# A minibinder for the helices and loops of spermidine synthase

An arginine sits on a loop of spermidine synthase from Gemmatimonadota, offering a binder both a positive charge to pair with and a long stem to lean against. Beside it, helices and loops of this polyamine-making enzyme form the site for a 65-residue minibinder. All structures and binding effects described here were computed, and none was measured.

Target sequence: MKPLERLGEARTPDGTLLELFRHDGAYLIRADRVELMSTRRHYSEDKLAEVACAPLTTTRGARVLIGGLGLGFTLREALRHVGPDAEVVVAELVAEVIAWNANPEFALSAEAMADPRVKIVHDDVINVLRANRGGFDAIMLDTDNGPEGMIMAENSRLYANKGIVSTLAALKPHGTVAYWSVGDDPGFLNALENIGLTVQTLRVRAHVTSGPMHTLYVAKRA

Starting binder: MSEKEYLQFVDALEERSEETIRRTIERIREYEKEHGEFPDPDTLFAIKDSAAEEVDAEDGDDDDR

A model of the two together, with the target as the first chain:
């Protein structure tokens, strides 16, 4: 049995304990001792960035926002799609998550975070959205909220009516917002549609061929 | 309705209280169900302004208590 090595810990503003572990060549984050994310299961994060950013491959000067750094998979995939003159803004509320990803001794996201297109913002994504009205060609939100959201109560505001409106106010014309959800959320889908969006729902496994099902909501103006 | 007009409405709506936003979205849904189409910009703003006036009046009543 290979040892589980604890590499660090953090507290979210609502008091949730986050812990970074290394195990058998992989990294994982636990929230209150429950595994939240792992370097072994990142297909749904890859897909989130693909659906939001692949349409921007030929867009000059594309500007995109990622809400939630996690283990950096959404960021890495977004960088594969956007052009060399793009700007990729990442909002992350937890300073230690930023530090873990930047640490060159961890096999996480130090290379991606050093990319000149990347701007890491240590702030609540709501504040970044409100500061950047009409600012983004794509917005990707992966903050682990939803009906069973366990990580931070503050992130529930992002998926409520006000948060949806703040997110839309930050989009450019023809912009796309893509939401990651742990599972189906019919109430959230209805909220998006009620404000006049066309929403594509994608169900994606956490791993390429296996693992739990997650839901992506990809919304555009109709 | 152009996307620019839609985004102007969304931008204006973002400045409103949580309750005004909630009522506005609910009434947009009701309008679409009744008329079979999404409201035009003048109607969107009218819905928002009416909801804001109602909420402001109710907040004033609460302040008097």
């Amino acid at each position: 049995m290979k040892p589980l090595e604890r590499l660090g810990e953090a507290r979210t503003p609502d008091g949730t304990l986050l812990e970074l572990f290394r195990h058998d060549g992989a990294y994982l984050i636990r929230a209150d001792r429950v595994e939240l994310m792992s370097t072994r299961r990142h297909y749904s994060e890859d897909k989130l960035a693909e659906v939001a950013c692949a349409p921007l491959t030929t867009t000059r000067g594309a500007r995109v926002l990622i809400g939630g750094l996690g283990l950096g998979f959404t960021l890495r995939e977004a960088l594969r799609h956007v052009g060399p003159d793009a700007e990729v803004v990442v909002a992350e509320l937890v300073a230690e998550v930023i530090a873990w990803n930047a640490n060159p001794e961890f096999a996480l996201s130090a290379e991606a975070m050093a990319d000149p297109r990347v701007k890491i913002v240590h702030d609540d994504v709501i504040n970044v959205l409100r500061a950047n009205r009409g600012g983004f060609d794509a917005i990707m939100l992966d903050t682990d909220n939803g009906p069973e959201g366990m990580i931070m109560a503050e992130n529930s505001r992002l998926y409520a009516n006000k948060g949806i409106v703040s997110t839309l106010a930050a989009l450019k014309p023809h912009g796309t917002v893509a939401y990651w959800s742990v599972g189906d959320d019919p109430g959230f889908l209805n909220a998006l549609e009620n404000i006049g969006l066309t929403v594509q729902t994608l169900r994606v496994r956490a791993h390429v061929t296996s693992g739990p099902m997650h839901t992506l909501y990809v919304a555009k103006r109709a | 309705m152009s996307e620019k007009e839609y985004l102007q409405f969304v931008d204006a709506l973002e400045e409103r209280s949580e309750e005004t936003i909630r009522r506005t979205i609910e009434r947009i849904r009701e309008y679409e169900k009744e008329h079979g189409e999404f409201p035009d910009p003048d109607t969107l703003f009218a819905i928002k302004d009416s909801a804001a006036e109602e909420v402001d009046a109710e907040d004033g009543d609460d302040d008097d208590r």

That arginine is Arg133, which initially formed a salt bridge with each of the binder's Asp11 and Glu14. The binder's first helix ran from the target's His174 and Arg221, past Leu168 and Val165, to Arg133. Its second helix lay along Asn161, Lys162 and Ile195. Below, residues numbered above 100 belong to the target and the rest to the binder. Each variant was built on the running best and compared with it.

## The first helix, from His174 to Arg133

The first variant combined Glu3→Arg and Glu18→Arg, and was predicted to be very harmful. Glu3 had hydrogen-bonded to the target's His174 and rested against Arg221, while Glu18 lay against Lys162. The variant could not be placed reliably on the target, so its new contacts were unknown. Both replacements put positive charge near a positive target residue, making repulsion a plausible cause.

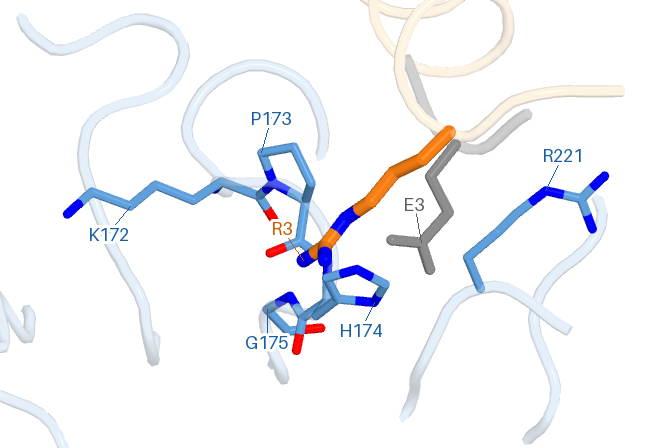
Glu3→Arg overlaid on the earlier pose near Pro173, His174 and Arg221, with the old side chain gray, the new one orange and target residues blue. Each close-up shows one of several predicted models, with close polar atoms joined by dashes; some don't hold up in repeat predictions, and the text doesn't count them.

Glu3→Leu, Phe9→Leu, Val10→Pro and Phe38→Leu together were expected to hurt badly. Again, no dependable arrangement emerged. Val10 had nestled among Val165, Leu168 and Ala169, Phe38 had covered Ile195 and Gly196, and Phe9 had only grazed Ile195. Proline lacks the backbone NH that a helix needs, which makes it a suspect, though leucine also could not supply Glu3's side-chain hydrogen bonds.

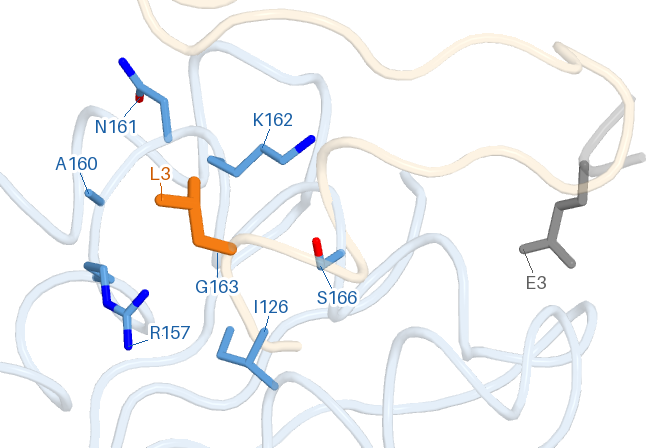
Glu3→Leu overlaid on the earlier pose, with target residues including Arg157, Asn161, Lys162 and Ser166.

Asp11→Tyr with Arg29→Gly was predicted to be helpful. Tyr11 gave up the salt bridge to Arg133 but kept the backbone hydrogen bond, and settled against Arg133 and Ala169. An aromatic ring can lie along an arginine while covering a small hydrophobic neighbor, which may explain the gain. Gly29 lost most of the arginine's contact with Asn194. Elsewhere, Glu18 and Arg22 picked up Asn161, while Glu3 let go of His174. Neither replacement was tested alone, and both entered the running best.

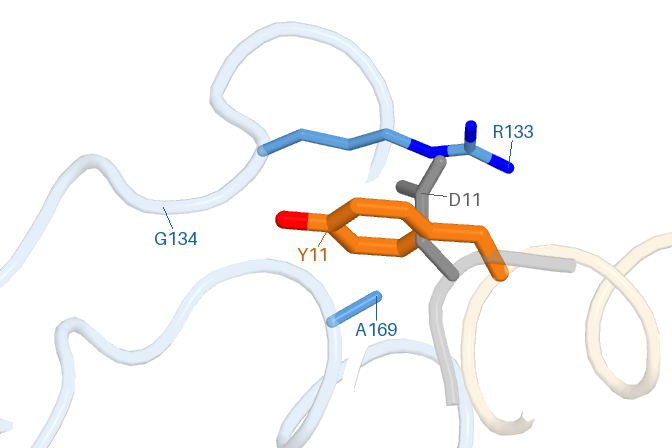
Asp11→Tyr beside the target's Arg133, Gly134 and Ala169.

## Around Asn161, Lys162 and Val165

A large setback was predicted for Glu14→Arg with Ile25→Leu. Glu14 had paired with Arg133, hydrogen-bonded to Ser166 and touched Val165, while Ile25 fitted against Asn161, Ala191 and Ile195. The variant's position on the target was uncertain. Reversing a charge beside Arg130 and Arg133 seems the likelier problem, although leucine's different branching may have mattered too.

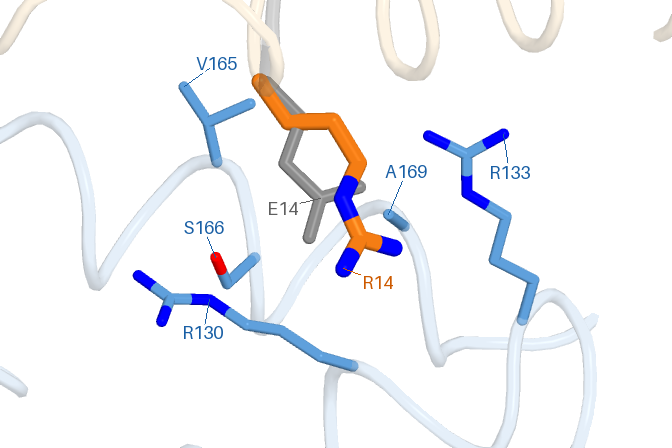
Glu14→Arg overlaid on the earlier pose near Arg130, Arg133 and Ser166.

Leu13→Phe and Glu18→Thr were expected to be very harmful as a pair, and gave no trustworthy complex. Leu13 had rested on Val165, and Glu18 had hydrogen-bonded to the backbone of Asn161 and Lys162. Threonine was probably too short to reach those backbone groups, and a rigid ring may have fitted Val165 less well.

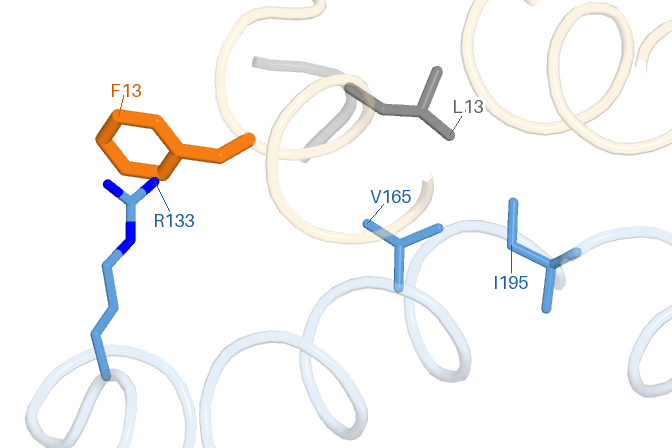
Leu13→Phe overlaid on the earlier pose, with Arg133, Val165 and Ile195.

The next variant carried Phe9→Trp and Ile21→Phe, and was predicted to hurt severely. Trp9 made fuller contact with Ile195. Phe21 kept Asn161 but traded Lys162 for Val165 and Ile195, while the binder's Arg22 and Ile25 both lost Asn161. The larger rings may have nudged the second helix out of place, so that added hydrophobic contact came at a cost.

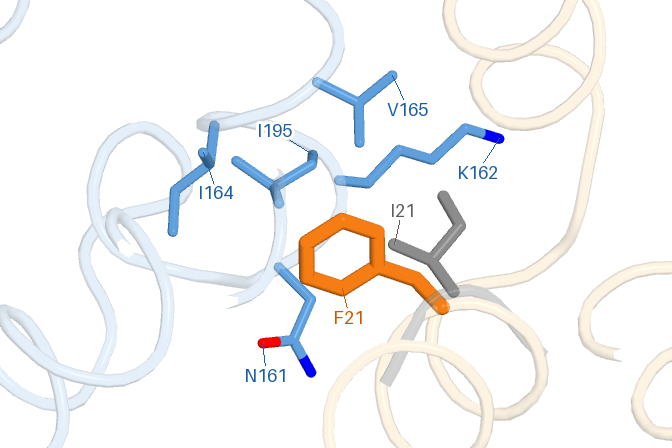
Ile21→Phe among the target's Asn161, Lys162, Val165 and Ile195.

Phe9→Tyr with Leu13→Met was also expected to do considerable harm. Tyr9 had no consistent contact with the target, Met13 touched Val165 just as leucine had, and Arg22 lost Asn161. These modest shifts do not explain so large a drop.

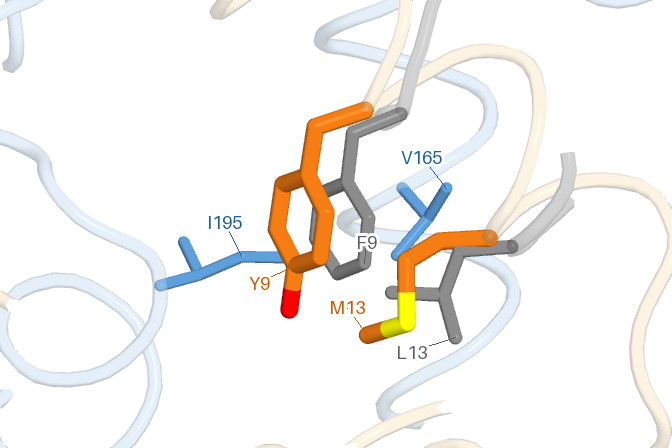
Leu13→Met and Phe9→Tyr, shown with Val165 and Ile195.

Glu18→His, Ile21→Asn, Gly29→Lys and Phe38→Trp were jointly predicted to be very harmful, leaving the binding geometry unresolved. The variant removed the carboxylate that reached the target's backbone and put a polar group where Ile21 had pressed against Asn161 and Lys162. It also enlarged the ring over Ile195 and Gly196, and added a long side chain near Asn194. Any of these could have contributed.

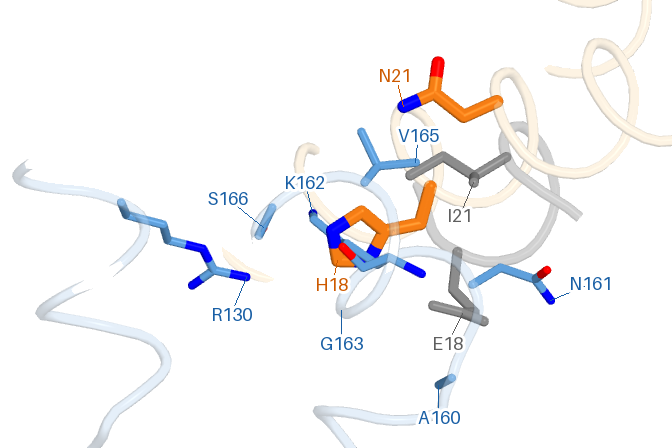
Glu18→His and Ile21→Asn overlaid on the earlier pose near Ala160, Asn161 and Lys162.

## The Arg221 edge and the Ile195 patch

Glu3→Gln, Leu13→Ala, Arg16→Gln and Glu18→Asp were expected to hurt, though less dramatically. In the running best, Glu3 formed a salt bridge with Arg221. Gln3 touched Pro173, His174 and Arg221 but had no charge to pair. Ala13 hardly reached Val165, whereas Gln16 preserved the backbone hydrogen bond to Lys162. Asp18 touched Lys162 without glutamate's hydrogen bonds, suggesting that length mattered there as well as charge. Arg22 also lost Asn161, and Ile25 lost Ala191.

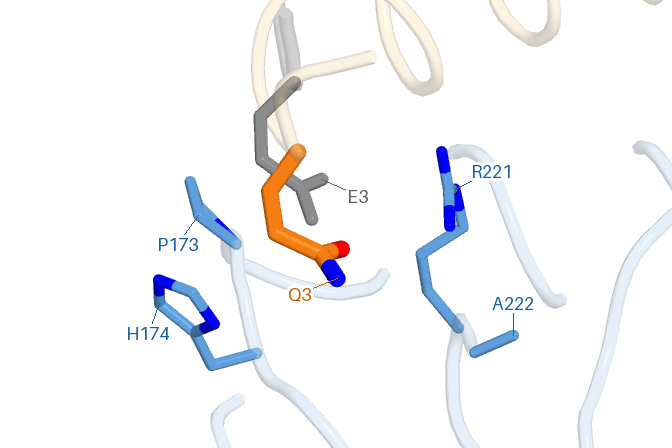
Glu3→Gln beside the target's Pro173, His174 and Arg221.

For Tyr6→Asp with Glu26→Tyr, the prediction was severe harm. Tyr6 had hydrogen-bonded to the backbone of Ile195 while lying against Arg221. Asp6 lost that bond and only brushed the arginine, and position 26 stayed marginal to Asn194 with either residue. Tyrosine's reach and flat surface probably served position 6 better than a short acid, even beside a positive charge.

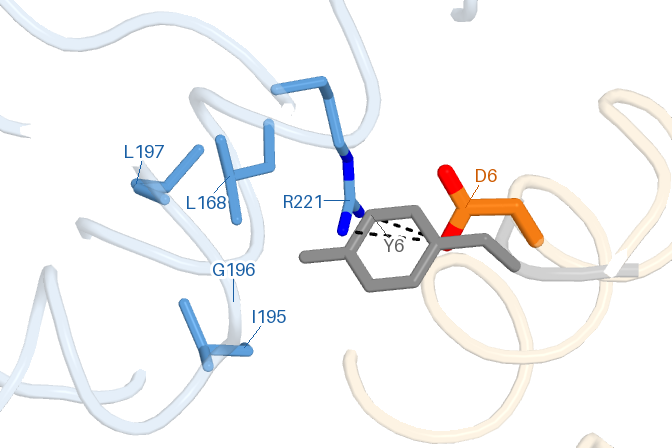
Tyr6→Asp with the target's Leu168, Ile195 and Arg221.

Combining Glu3→Phe with Leu13→Ala was predicted to be very harmful. No convincing placement was found. Phenylalanine could not form the salt bridge with Arg221, and alanine offered little to cover Val165, so the variant may have loosened two separate points along the first helix.

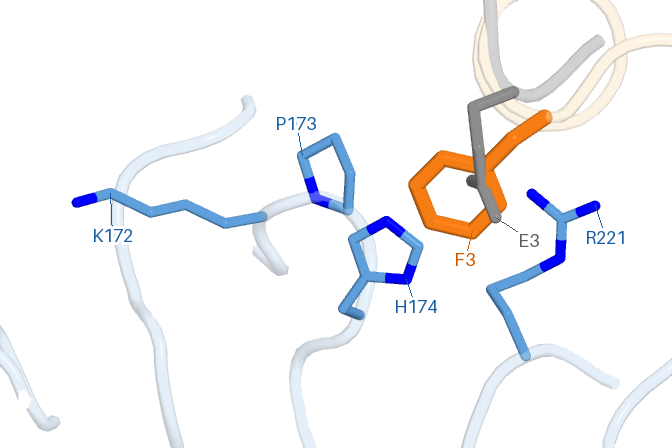
Glu3→Phe overlaid on the earlier pose near Pro173, His174 and Arg221.

Glu18→Leu and Ile25→Phe were expected to hurt greatly, and this complex was also too uncertain to inspect. Leucine's side chain cannot hydrogen-bond to the backbone of Asn161 and Lys162. Phenylalanine may have been too bulky for the space isoleucine occupied between Asn161, Ala191 and Ile195.

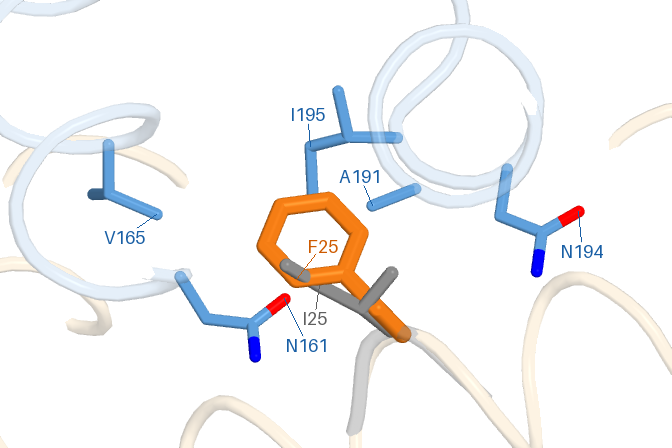
Ile25→Phe overlaid on the earlier pose among Asn161, Ala191 and Ile195.

Tyr6→Arg, Phe9→Ala, Glu15→Asp and Ile28→Phe made up a variant predicted to be highly harmful. It had no reliable binding mode. Arg6 would bring a like charge toward Arg221 in place of tyrosine's ring, and Asp15 would shorten an acid that had paired with Arg133. Phe9 and Ile28 had only skimmed the target, though changing them could have disturbed the binder's own fold.

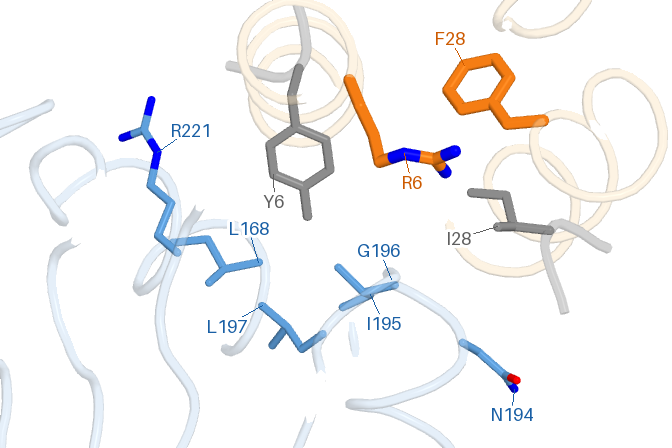
Tyr6→Arg and Ile28→Phe overlaid on the earlier pose near Asn194, Ile195 and Arg221.

## From the Pro173 loop to Asn194

Glu3→Asp, Leu7→Tyr, Val10→Leu and Arg16→Tyr were together expected to help. Asp3 kept both the Arg221 salt bridge and the contact with Pro173. Where Leu7 had made only glancing contact, Tyr7 lay against Leu171 and Pro173 and hydrogen-bonded to the backbone of Leu171 and Lys172. Leu10 retained Leu168 and exchanged Ala169 for Ile195. Tyr16 kept the hydrogen bond to Lys162, which came from the binder's backbone and needed no particular side chain.

Elsewhere, the binder's Met1 gained a backbone hydrogen bond to Arg221, Glu14 came against Arg130, and Glu18 reached Ala160. Tyr7 offers the most obvious explanation, but its share was not isolated. All four replacements were carried into the running best.

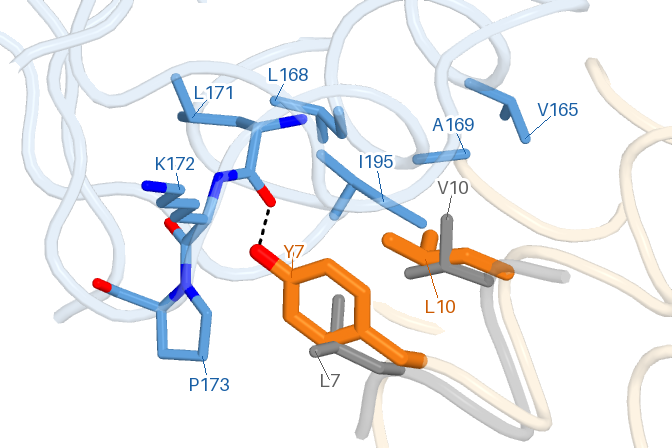
Leu7→Tyr and Val10→Leu with the target's Leu168, Leu171, Lys172, Pro173 and Ile195.

Tyr11→Gln with Ile28→Arg was predicted to be very harmful. Gln11 still touched Arg133 but no longer Ala169. Arg28, replacing a residue at the fringe of the interface, hydrogen-bonded to the backbone of Asn194 and leaned on Ile195. Leu10 gained Val165 and Ile25 gained Asn194, but Phe38 lost Ile195 and Gly196, and Met1 lost its bond to Arg221. The arginine may have displaced Phe38, and losing the ring at position 11 may have added to the cost.

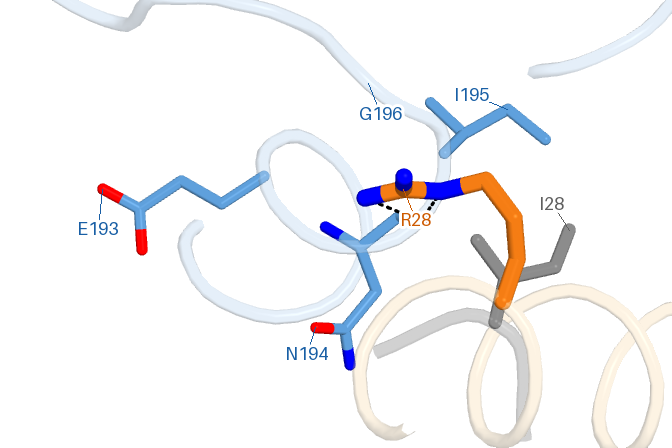
Ile28→Arg beside the target's Glu193, Asn194, Ile195 and Gly196.

## The whole interface

The best design overall carried Glu3→Asp, Leu7→Tyr, Val10→Leu, Asp11→Tyr, Arg16→Tyr and Arg29→Gly. It was predicted to be a large improvement on the start, with a confidently modelled interface.

Final binder: MSDKEYYQFLYALEEYSEETIRRTIERIGEYEKEHGEFPDPDTLFAIKDSAAEEVDAEDGDDDDR

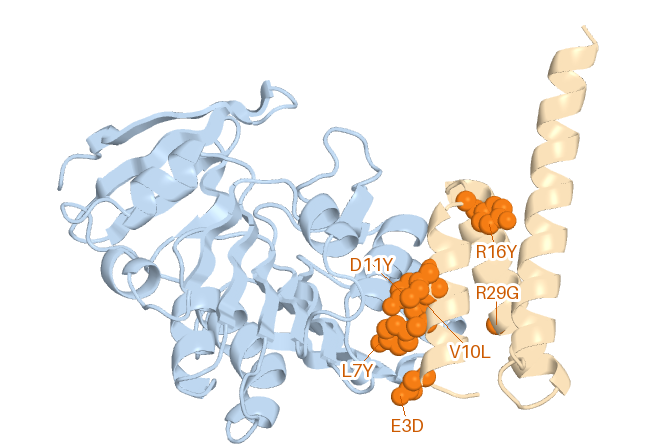
The final complex, with the target pale blue, the binder pale orange and side chains that differ from the start as orange spheres.

Because replacements always came in groups, the preferences at individual positions are inferences. The predictions favor acids facing the target's arginines: aspartate or glutamate at binder position 3 for Arg221, and glutamates at 14 and 15 for Arg130 and Arg133. They also favor Glu18, long enough to reach the backbone of Asn161 and Lys162. Every variant that changed it fared worse.

Tyrosines suit places where a ring can lie against the target. Tyr6 and Tyr7 also hydrogen-bond to its backbone, at Ile195 and the Leu171–Lys172 stretch respectively, while Tyr11 covers Arg133 and Ala169. Between these polar anchors, the predictions favor medium-sized aliphatic residues: Leu10 against Leu168 and Ile195, Leu13 against Val165, and Ile21 and Ile25 alongside Asn161. Phe38 completes the cover over Ile195 and Gly196, and Phe9 is best kept despite its slight contact.

The predictions argue against positive charges at positions 3, 6, 14 and 18, proline within the first helix, and aromatic rings at 13, 21 and 25. They also disfavor gaining a new contact at the edge of the site at the expense of those already holding it together.